The target is snaclec coagulation factor X-activating enzyme light chain 1, from Daboia siamensis.

Target sequence: VLDCPSGWLSYEQHCYKGFNDLKNWTDAEKFCTEQKKGSHLVSLHSREEEEFVVNLISENLEYPATWIGLGNMWKDCRMEWSDRGNVKYKALAEESYCLIMITHEKEWKSMTCNFIAPVVCKF

Starting antibody Fv (heavy chain H: and light chain L:, each numbered sequentially): VH: QVQLVQSGAEVKKPGSSVKVSCKASGYTFTGYSMHWVRQAPGQGLEWIGVIWPVFGITAYNQKFKGRATITADKSTSTAYMELSSLRSEDTAVYYCARPSSTYSEGPLGMDVWGQGTLVTVSS VL: QIQLTQSPSSLSASVGDRVTITCSASSSVNYMYWYQQKPGKAPKAWIYKTSNLQSGVPSRFSGSGSGTDYTLTISSLQPEDFATYYCQQDYRFLYTFGGGTKVEIK

Folding the sequences together gives this model.
Amino acid sequence: VLDCPSGWLSYEQHCYKGFNDLKNWTDAEKFCTEQKKGSHLVSLHSREEEEFVVNLISENLEYPATWIGLGNMWKDCRMEWSDRGNVKYKALAEESYCLIMITHEKEWKSMTCNFIAPVVCKF
Amino acid sequence: QVQLVQSGAEVKKPGSSVKVSCKASGYTFTGYSMHWVRQAPGQGLEWIGVIWPVFGITAYNQKFKGRATITADKSTSTAYMELSSLRSEDTAVYYCARPSSTYSEGPLGMDVWGQGTLVTVSS
Amino acid sequence: QIQLTQSPSSLSASVGDRVTITCSASSSVNYMYWYQQKPGKAPKAWIYKTSNLQSGVPSRFSGSGSGTDYTLTISSLQPEDFATYYCQQDYRFLYTFGGGTKVEIK
Repeated sequence: VLDCPSGWLSYEQHCYKGFNDLKNWTDAEKFCTEQKKGSHLVSLHSREEEEFVVNLISENLEYPATWIGLGNMWKDCRMEWSDRGNVKYKALAEESYCLIMITHEKEWKSMTCNFIAPVVCKF
Repeated sequence: QVQLVQSGAEVKKPGSSVKVSCKASGYTFTGYSMHWVRQAPGQGLEWIGVIWPVFGITAYNQKFKGRATITADKSTSTAYMELSSLRSEDTAVYYCARPSSTYSEGPLGMDVWGQGTLVTVSS
Repeated sequence: QIQLTQSPSSLSASVGDRVTITCSASSSVNYMYWYQQKPGKAPKAWIYKTSNLQSGVPSRFSGSGSGTDYTLTISSLQPEDFATYYCQQDYRFLYTFGGGTKVEIK
């Protein structure tokens, strides 16, 4: 996509924009869908795409992180003890988990979805 | 009104560790990153690293990776820098510094500095 | 990690002189920041994002540059400008400072 809207950066048929405002994951995803039709929190499909987004953050934002479009995924996981026993009793916090990309770290980090982080939108 | 107040001077032996504190007041501690910079006698400024207290994310000058640890306590609005395996060349004034930017404005440079903490490493 | 080389390391100048300090990066950076430091004091932010003066900085100061080459210029040196000036870059949130340029009274 060579003709991205003003303020959006082009990479490999997609448009990207970063925002310094800190939001929880759900609000961040909603914010992206409201910024441009078809826009969502950034998805990262390769090391090369991740490097592009790291550069976008480095050049345009003051925080070295973004929510990525992987969230709430642990809510639907079935749980099992390693001995294969059923899980009935749970002393778990009632929090969903979401993923943040940090520009200078190799691996994405898991955070509670109520945490706040910057936003990169992609369409 | 915005202040960064650092802990007092320290005299240390080679091989030991030092932990310098930086108490912030007059602003929302989690709204800004906190940097650590040192200056050896008669020498220039040397960046050690940064923490973003809102996330607990850190980044370090490669020279100090493995020896420096930067942390923050949000409940007391205090940042810490610990340097281990001290050598005589670590004798310096250590500063904490905050950038002027907010979440929505981007960085404006480190405009608030602590008073400095002299760390002397000698036998 | 990006190294910054400042030139000159020191200079002597008279009140009224035009002073130019250069900062060269080992690879391209996005912005350059400048700090003023007087003896016994913490540094003061002076110029941010290459060309923008911090609040309270006199208009005789200016910054310019792009890529690897950046400058700080004082159009007419004043007595209060005798200090050491440092450049600093923040590419990918990995900060480095230049070695400093000491501006002294001739």

All structures and binding effects here are computed, not measured.

## Candidate 1: H:S101R + H:Y103R

Relative to the starting design, H:S101R + H:Y103R is predicted to favor complex formation. In CDR-H3, H:S101 hydrogen-bonds to target E62, whereas H:R101 forms a salt bridge with it and a hydrogen bond to target Y63. H:Y103 touches both of those loop residues, but H:R103 finds no lasting partner. The charge pairing plausibly outweighs that loss, although neither mutation is tested alone. This variant becomes the reference, the design on which further mutations are made.

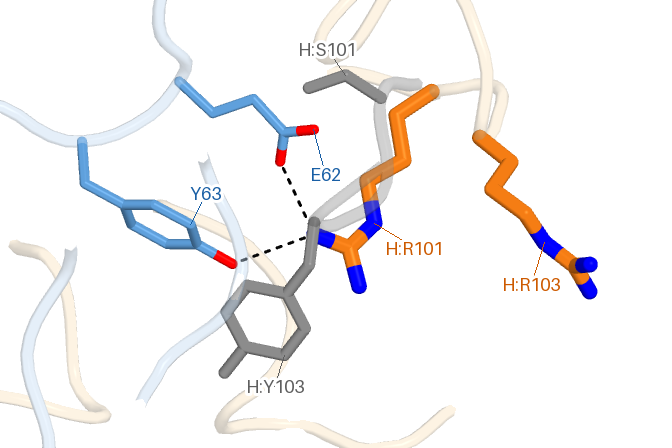
H:S101R + H:Y103R near target E62 and Y63, with the old binder laid onto the new pose, old side chains in gray, new ones in orange and target residues in blue. Each close-up shows one of several predicted models, with close polar atoms joined by dashes; a bond that most other predictions lack is treated as absent in the text.

## Candidate 2: H:G106R

With H:G106R installed, the Fv is expected to be a roughly equivalent binder. The CDR-H3 glycine only grazes target E62, while arginine hydrogen-bonds to the backbone of target S58 and lies against E59 and N60. These added contacts bring no clear benefit, perhaps because ordering a long, flexible side chain has a cost. The reference stays.

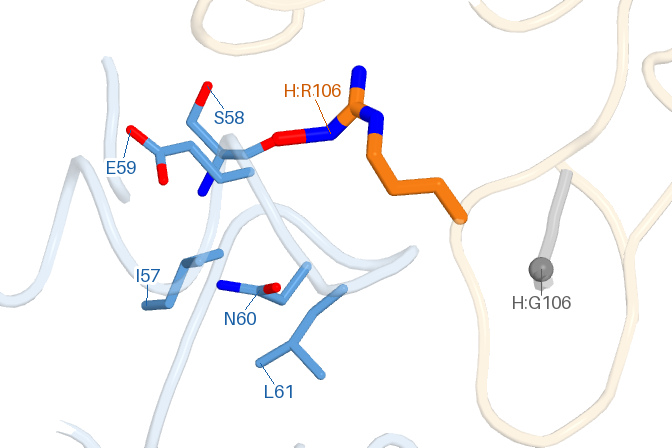
H:G106R beside target S58, E59 and N60, with the old binder laid onto the new pose.

## Candidate 3: L:F93D

The L:F93D variant's predicted grip on the target is far looser than the reference's. In CDR-L3, L:F93 nestles between target helix residues I57 and S58 and loop residues E62, Y63 and P64. The variant cannot be placed reliably, so its contacts are unknown. Trading a large nonpolar ring for a charge near target E62 is a likely problem, and the mutation is dropped.

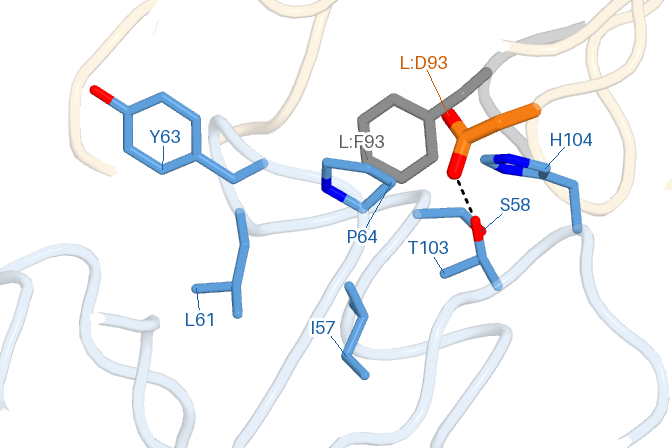
L:F93D with target I57, S58, Y63 and P64.

## Candidate 4: L:F93T

Computed binding strength for the L:F93T variant is far lower than for the reference. Again, no trustworthy pose emerges. Threonine is neutral, so charge alone cannot explain this position's sensitivity; losing the ring's fit against the target helix and loop is a more likely common cause. L:F93 stays.

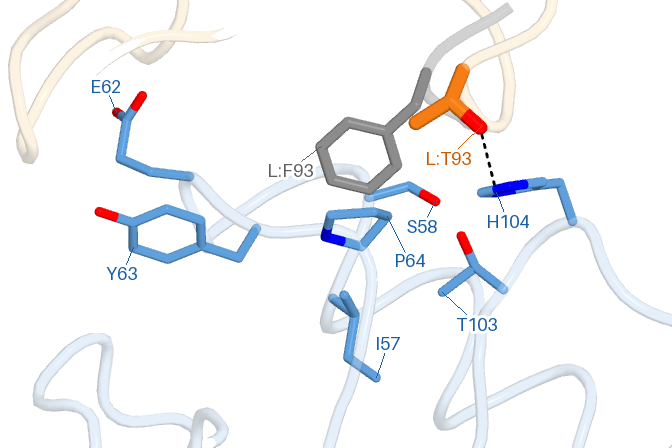
L:F93T with target I57, S58, E62, Y63 and P64.

## Candidate 5: H:G31I + L:Y91V

The predicted effect of H:G31I + L:Y91V on binding is about neutral. In CDR-H1, H:G31 hardly reaches target Y63, while H:I31 hydrogen-bonds to it through its own backbone. In CDR-L3, the hydrogen bond from L:Y91 to target N55 gives way to a faint touch of valine on target S58. The changes may cancel, or each may matter little. Neither is kept.

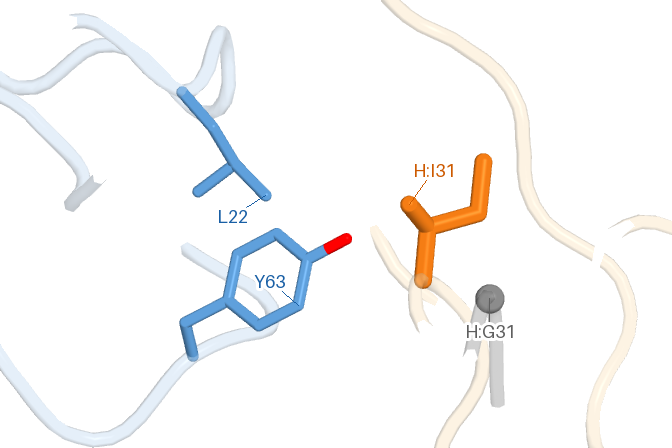
H:G31I near target L22 and Y63.

## Candidate 6: H:G106I

In the model, H:G106I seems to leave complex formation essentially unaffected. Glycine's marginal contact with target E62 disappears, and isoleucine makes no persistent contact of its own. Together with the arginine result, this suggests a tolerant position. The reference is unchanged.

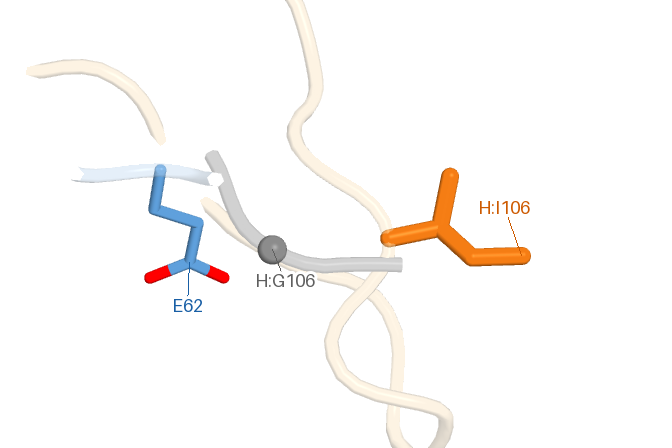
H:G106I near target E62.

## Candidate 7: L:F93Y

With L:F93Y in place, the Fv is predicted to be a far inferior binder. Tyrosine keeps the ring that sits against target I57, Y63 and P64 and adds only a hydroxyl, yet no dependable pose results. The site may lack room or a hydrogen-bond partner for that group, though this is an inference. The mutation is discarded.

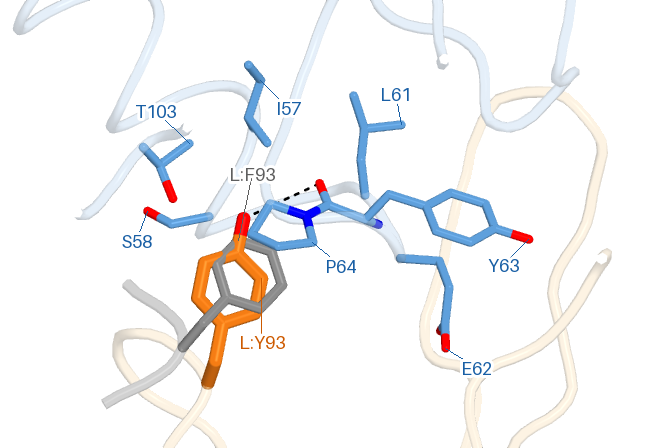
L:F93Y with target I57, S58, E62, Y63 and P64.

## Candidate 8: H:F55L

The H:F55L variant's modelled grip is tighter than before. In CDR-H2, phenylalanine rests against target loop residues L22, Y63, F115, A117 and P118, of which leucine retains Y63 and F115. A smaller hydrophobic side chain may settle more easily on this largely nonpolar patch, but the contacts alone do not explain the gain. This variant becomes the reference.

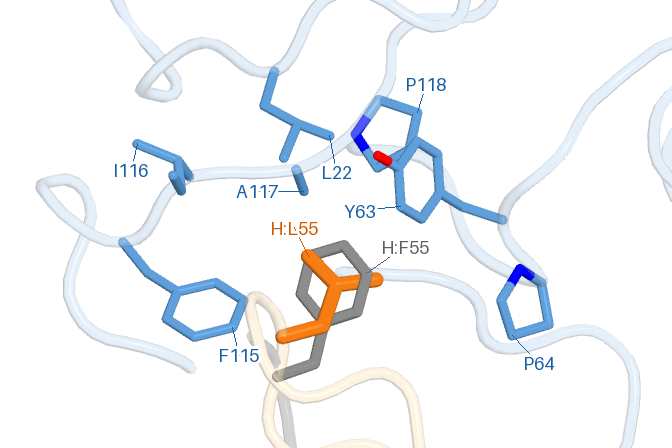
H:F55L among target L22, Y63, F115, A117 and P118.

## Candidate 9: H:W52V + L:Y31G

Predicted binding strength for H:W52V + L:Y31G is far below that of the reference. In CDR-H2, H:W52 covers target Y63 and P64 and hydrogen-bonds to the backbone of E62; valine keeps only the Y63 contact. In CDR-L1, L:Y31 brushes target E59, and glycine loses even that. L:R92 also loses its hydrogen bonds to target N55 and S58. Removing the tryptophan looks like the larger disruption, but the pair does not separate the effects. Both mutations are dropped.

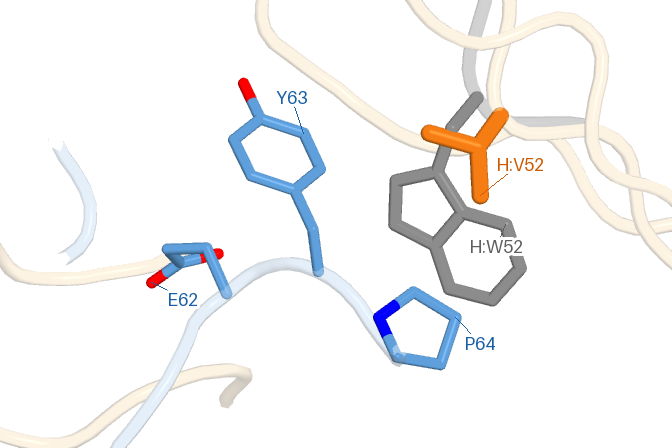
H:W52V with target E62, Y63 and P64.

## Candidate 10: L:L94Y

Judged against the reference, the effect of L:L94Y is a slight reduction in predicted binding. The CDR-L3 leucine has no stable target contact, whereas tyrosine leans on target H104. That added contact does not account for the small decline, and L:L94 is retained.

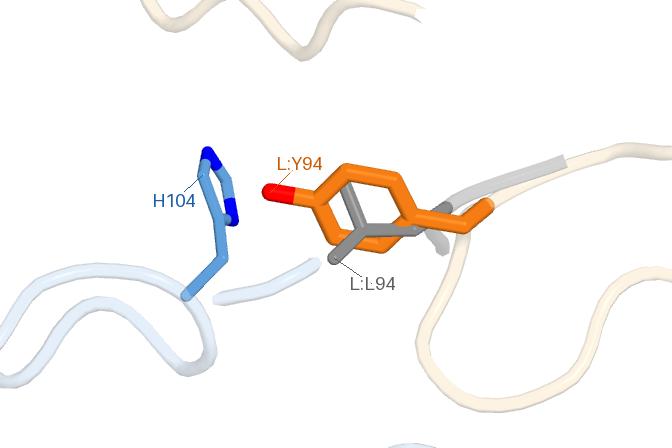
L:L94Y beside target H104.

## Candidate 11: L:Y91N

L:Y91N is predicted to leave complex formation about where it is. The tyrosine's hydrogen bond to target N55 goes, and the shorter asparagine only skims target S58. As in the valine-containing pair, this bond to the helix appears dispensable. The reference stays.

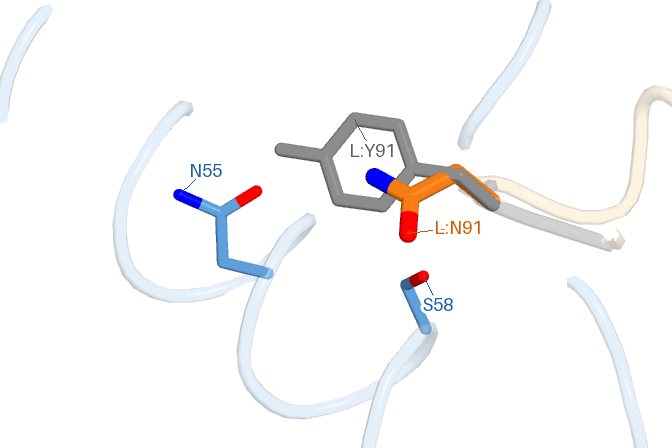
L:Y91N near target N55 and S58.

## Candidate 12: H:P107A

Carrying H:P107A, the Fv is expected to be a slightly superior binder. Proline rests on target E62, while alanine has no regular target contact. Elsewhere in CDR-H3, H:T102 now meets E62 and H:R103 hydrogen-bonds to the backbone of target S58, although H:R101 loses its salt bridge. Releasing proline's backbone constraint may let the loop settle differently. The mutation joins the reference.

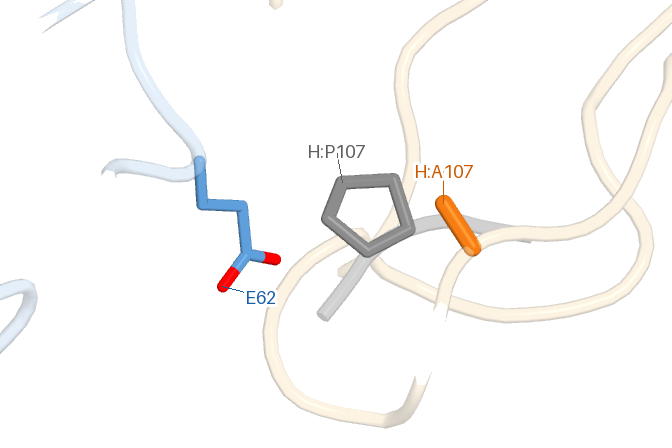
H:P107A near target E62.

## Candidate 13: H:L108G

The H:L108G variant's computed grip is hardly tighter or looser than before. Neither residue at this CDR-H3 position holds on to the target. Nearby, H:T102 gains a hydrogen bond to target E62, but H:E105 brings a like charge close to that same glutamate, so the shifts may offset each other. The mutation is not kept.

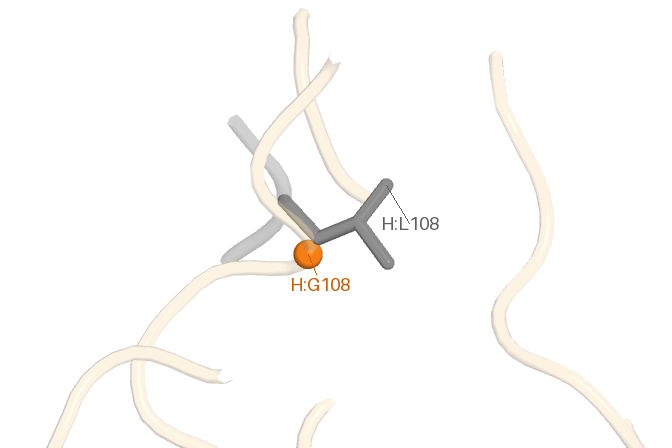
H:L108G, with no target residue close enough to be drawn.

## Candidate 14: H:P99F

The predicted effect of H:P99F on binding is an improvement. Proline makes no sustained target contact and phenylalanine scarcely reaches target E62, so the benefit is probably indirect, through the shape of CDR-H3. H:S100 gains a hydrogen bond to E62, and H:R101 gains bonds to the backbone of target I57 and S58, while H:R103 gives up its bond to S58. Arginine suits this spot near the end of a helix, where backbone carbonyls are often free. This variant becomes the reference.

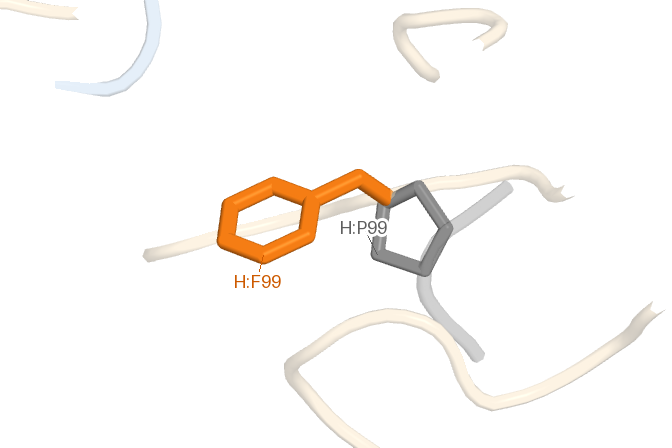
H:P99F, with no target residue near enough to be drawn.

## Candidate 15: L:F93L

Relative to the reference, L:F93L is predicted to disfavor complex formation. Phenylalanine here contacts target I57, S58, E62, Y63, P64 and T103, while leucine holds only P64. Hydrophobicity alone seems insufficient without the ring's size and flat shape. The reference is retained.

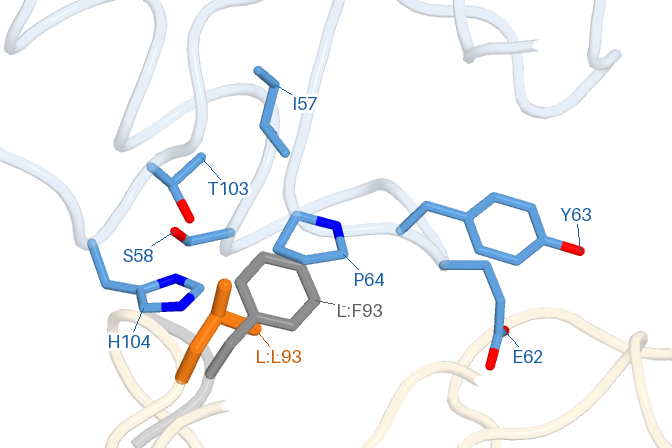
L:F93L with target I57, S58, E62, Y63, P64 and T103.

## The resulting design

The best design is candidate 14, carrying H:F55L + H:P99F + H:S101R + H:Y103R + H:P107A. It is predicted to bind far better than the starting Fv, and its interface is modelled with confidence.

Final sequence: VH: QVQLVQSGAEVKKPGSSVKVSCKASGYTFTGYSMHWVRQAPGQGLEWIGVIWPVLGITAYNQKFKGRATITADKSTSTAYMELSSLRSEDTAVYYCARFSRTRSEGALGMDVWGQGTLVTVSS VL: QIQLTQSPSSLSASVGDRVTITCSASSSVNYMYWYQQKPGKAPKAWIYKTSNLQSGVPSRFSGSGSGTDYTLTISSLQPEDFATYYCQQDYRFLYTFGGGTKVEIK

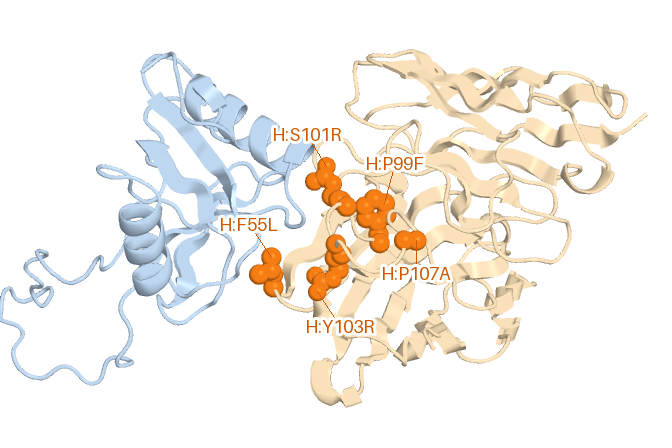
The whole final complex, with the target in pale blue, the binder in pale orange and side chains that differ from the start as orange spheres.

## What this target wants

The predictions favor aromatic side chains around the target's E62–P64 loop. The clearest requirement is phenylalanine at L:93, where aspartate, threonine and tyrosine do far worse and leucine also falls short. Tryptophan at H:52 is worth keeping, although its replacement is tested only in a pair. At H:55, facing target Y63 and F115, leucine is preferred to phenylalanine.

Around that core, the models favor polar partners for target E62 and the adjacent helix. H:S100 and H:T102 hydrogen-bond to E62, and H:R101 bonds to the backbone of target I57, S58 and L61. L:R92 pairs with target E51 and N55, while H:I57 meets target I102 and H:T58 and H:A59 meet target H104, though none of these is varied. Phenylalanine at H:99 and, more mildly, alanine at H:107 are favored over proline, probably through loop shape.

Avoid replacing L:F93 or stripping H:W52 and L:Y31 together, and expect little from the substitutions tried at H:106, H:108 or L:91. Extra contacts are no goal in themselves: H:G106R and L:L94Y both add some without improving predicted binding.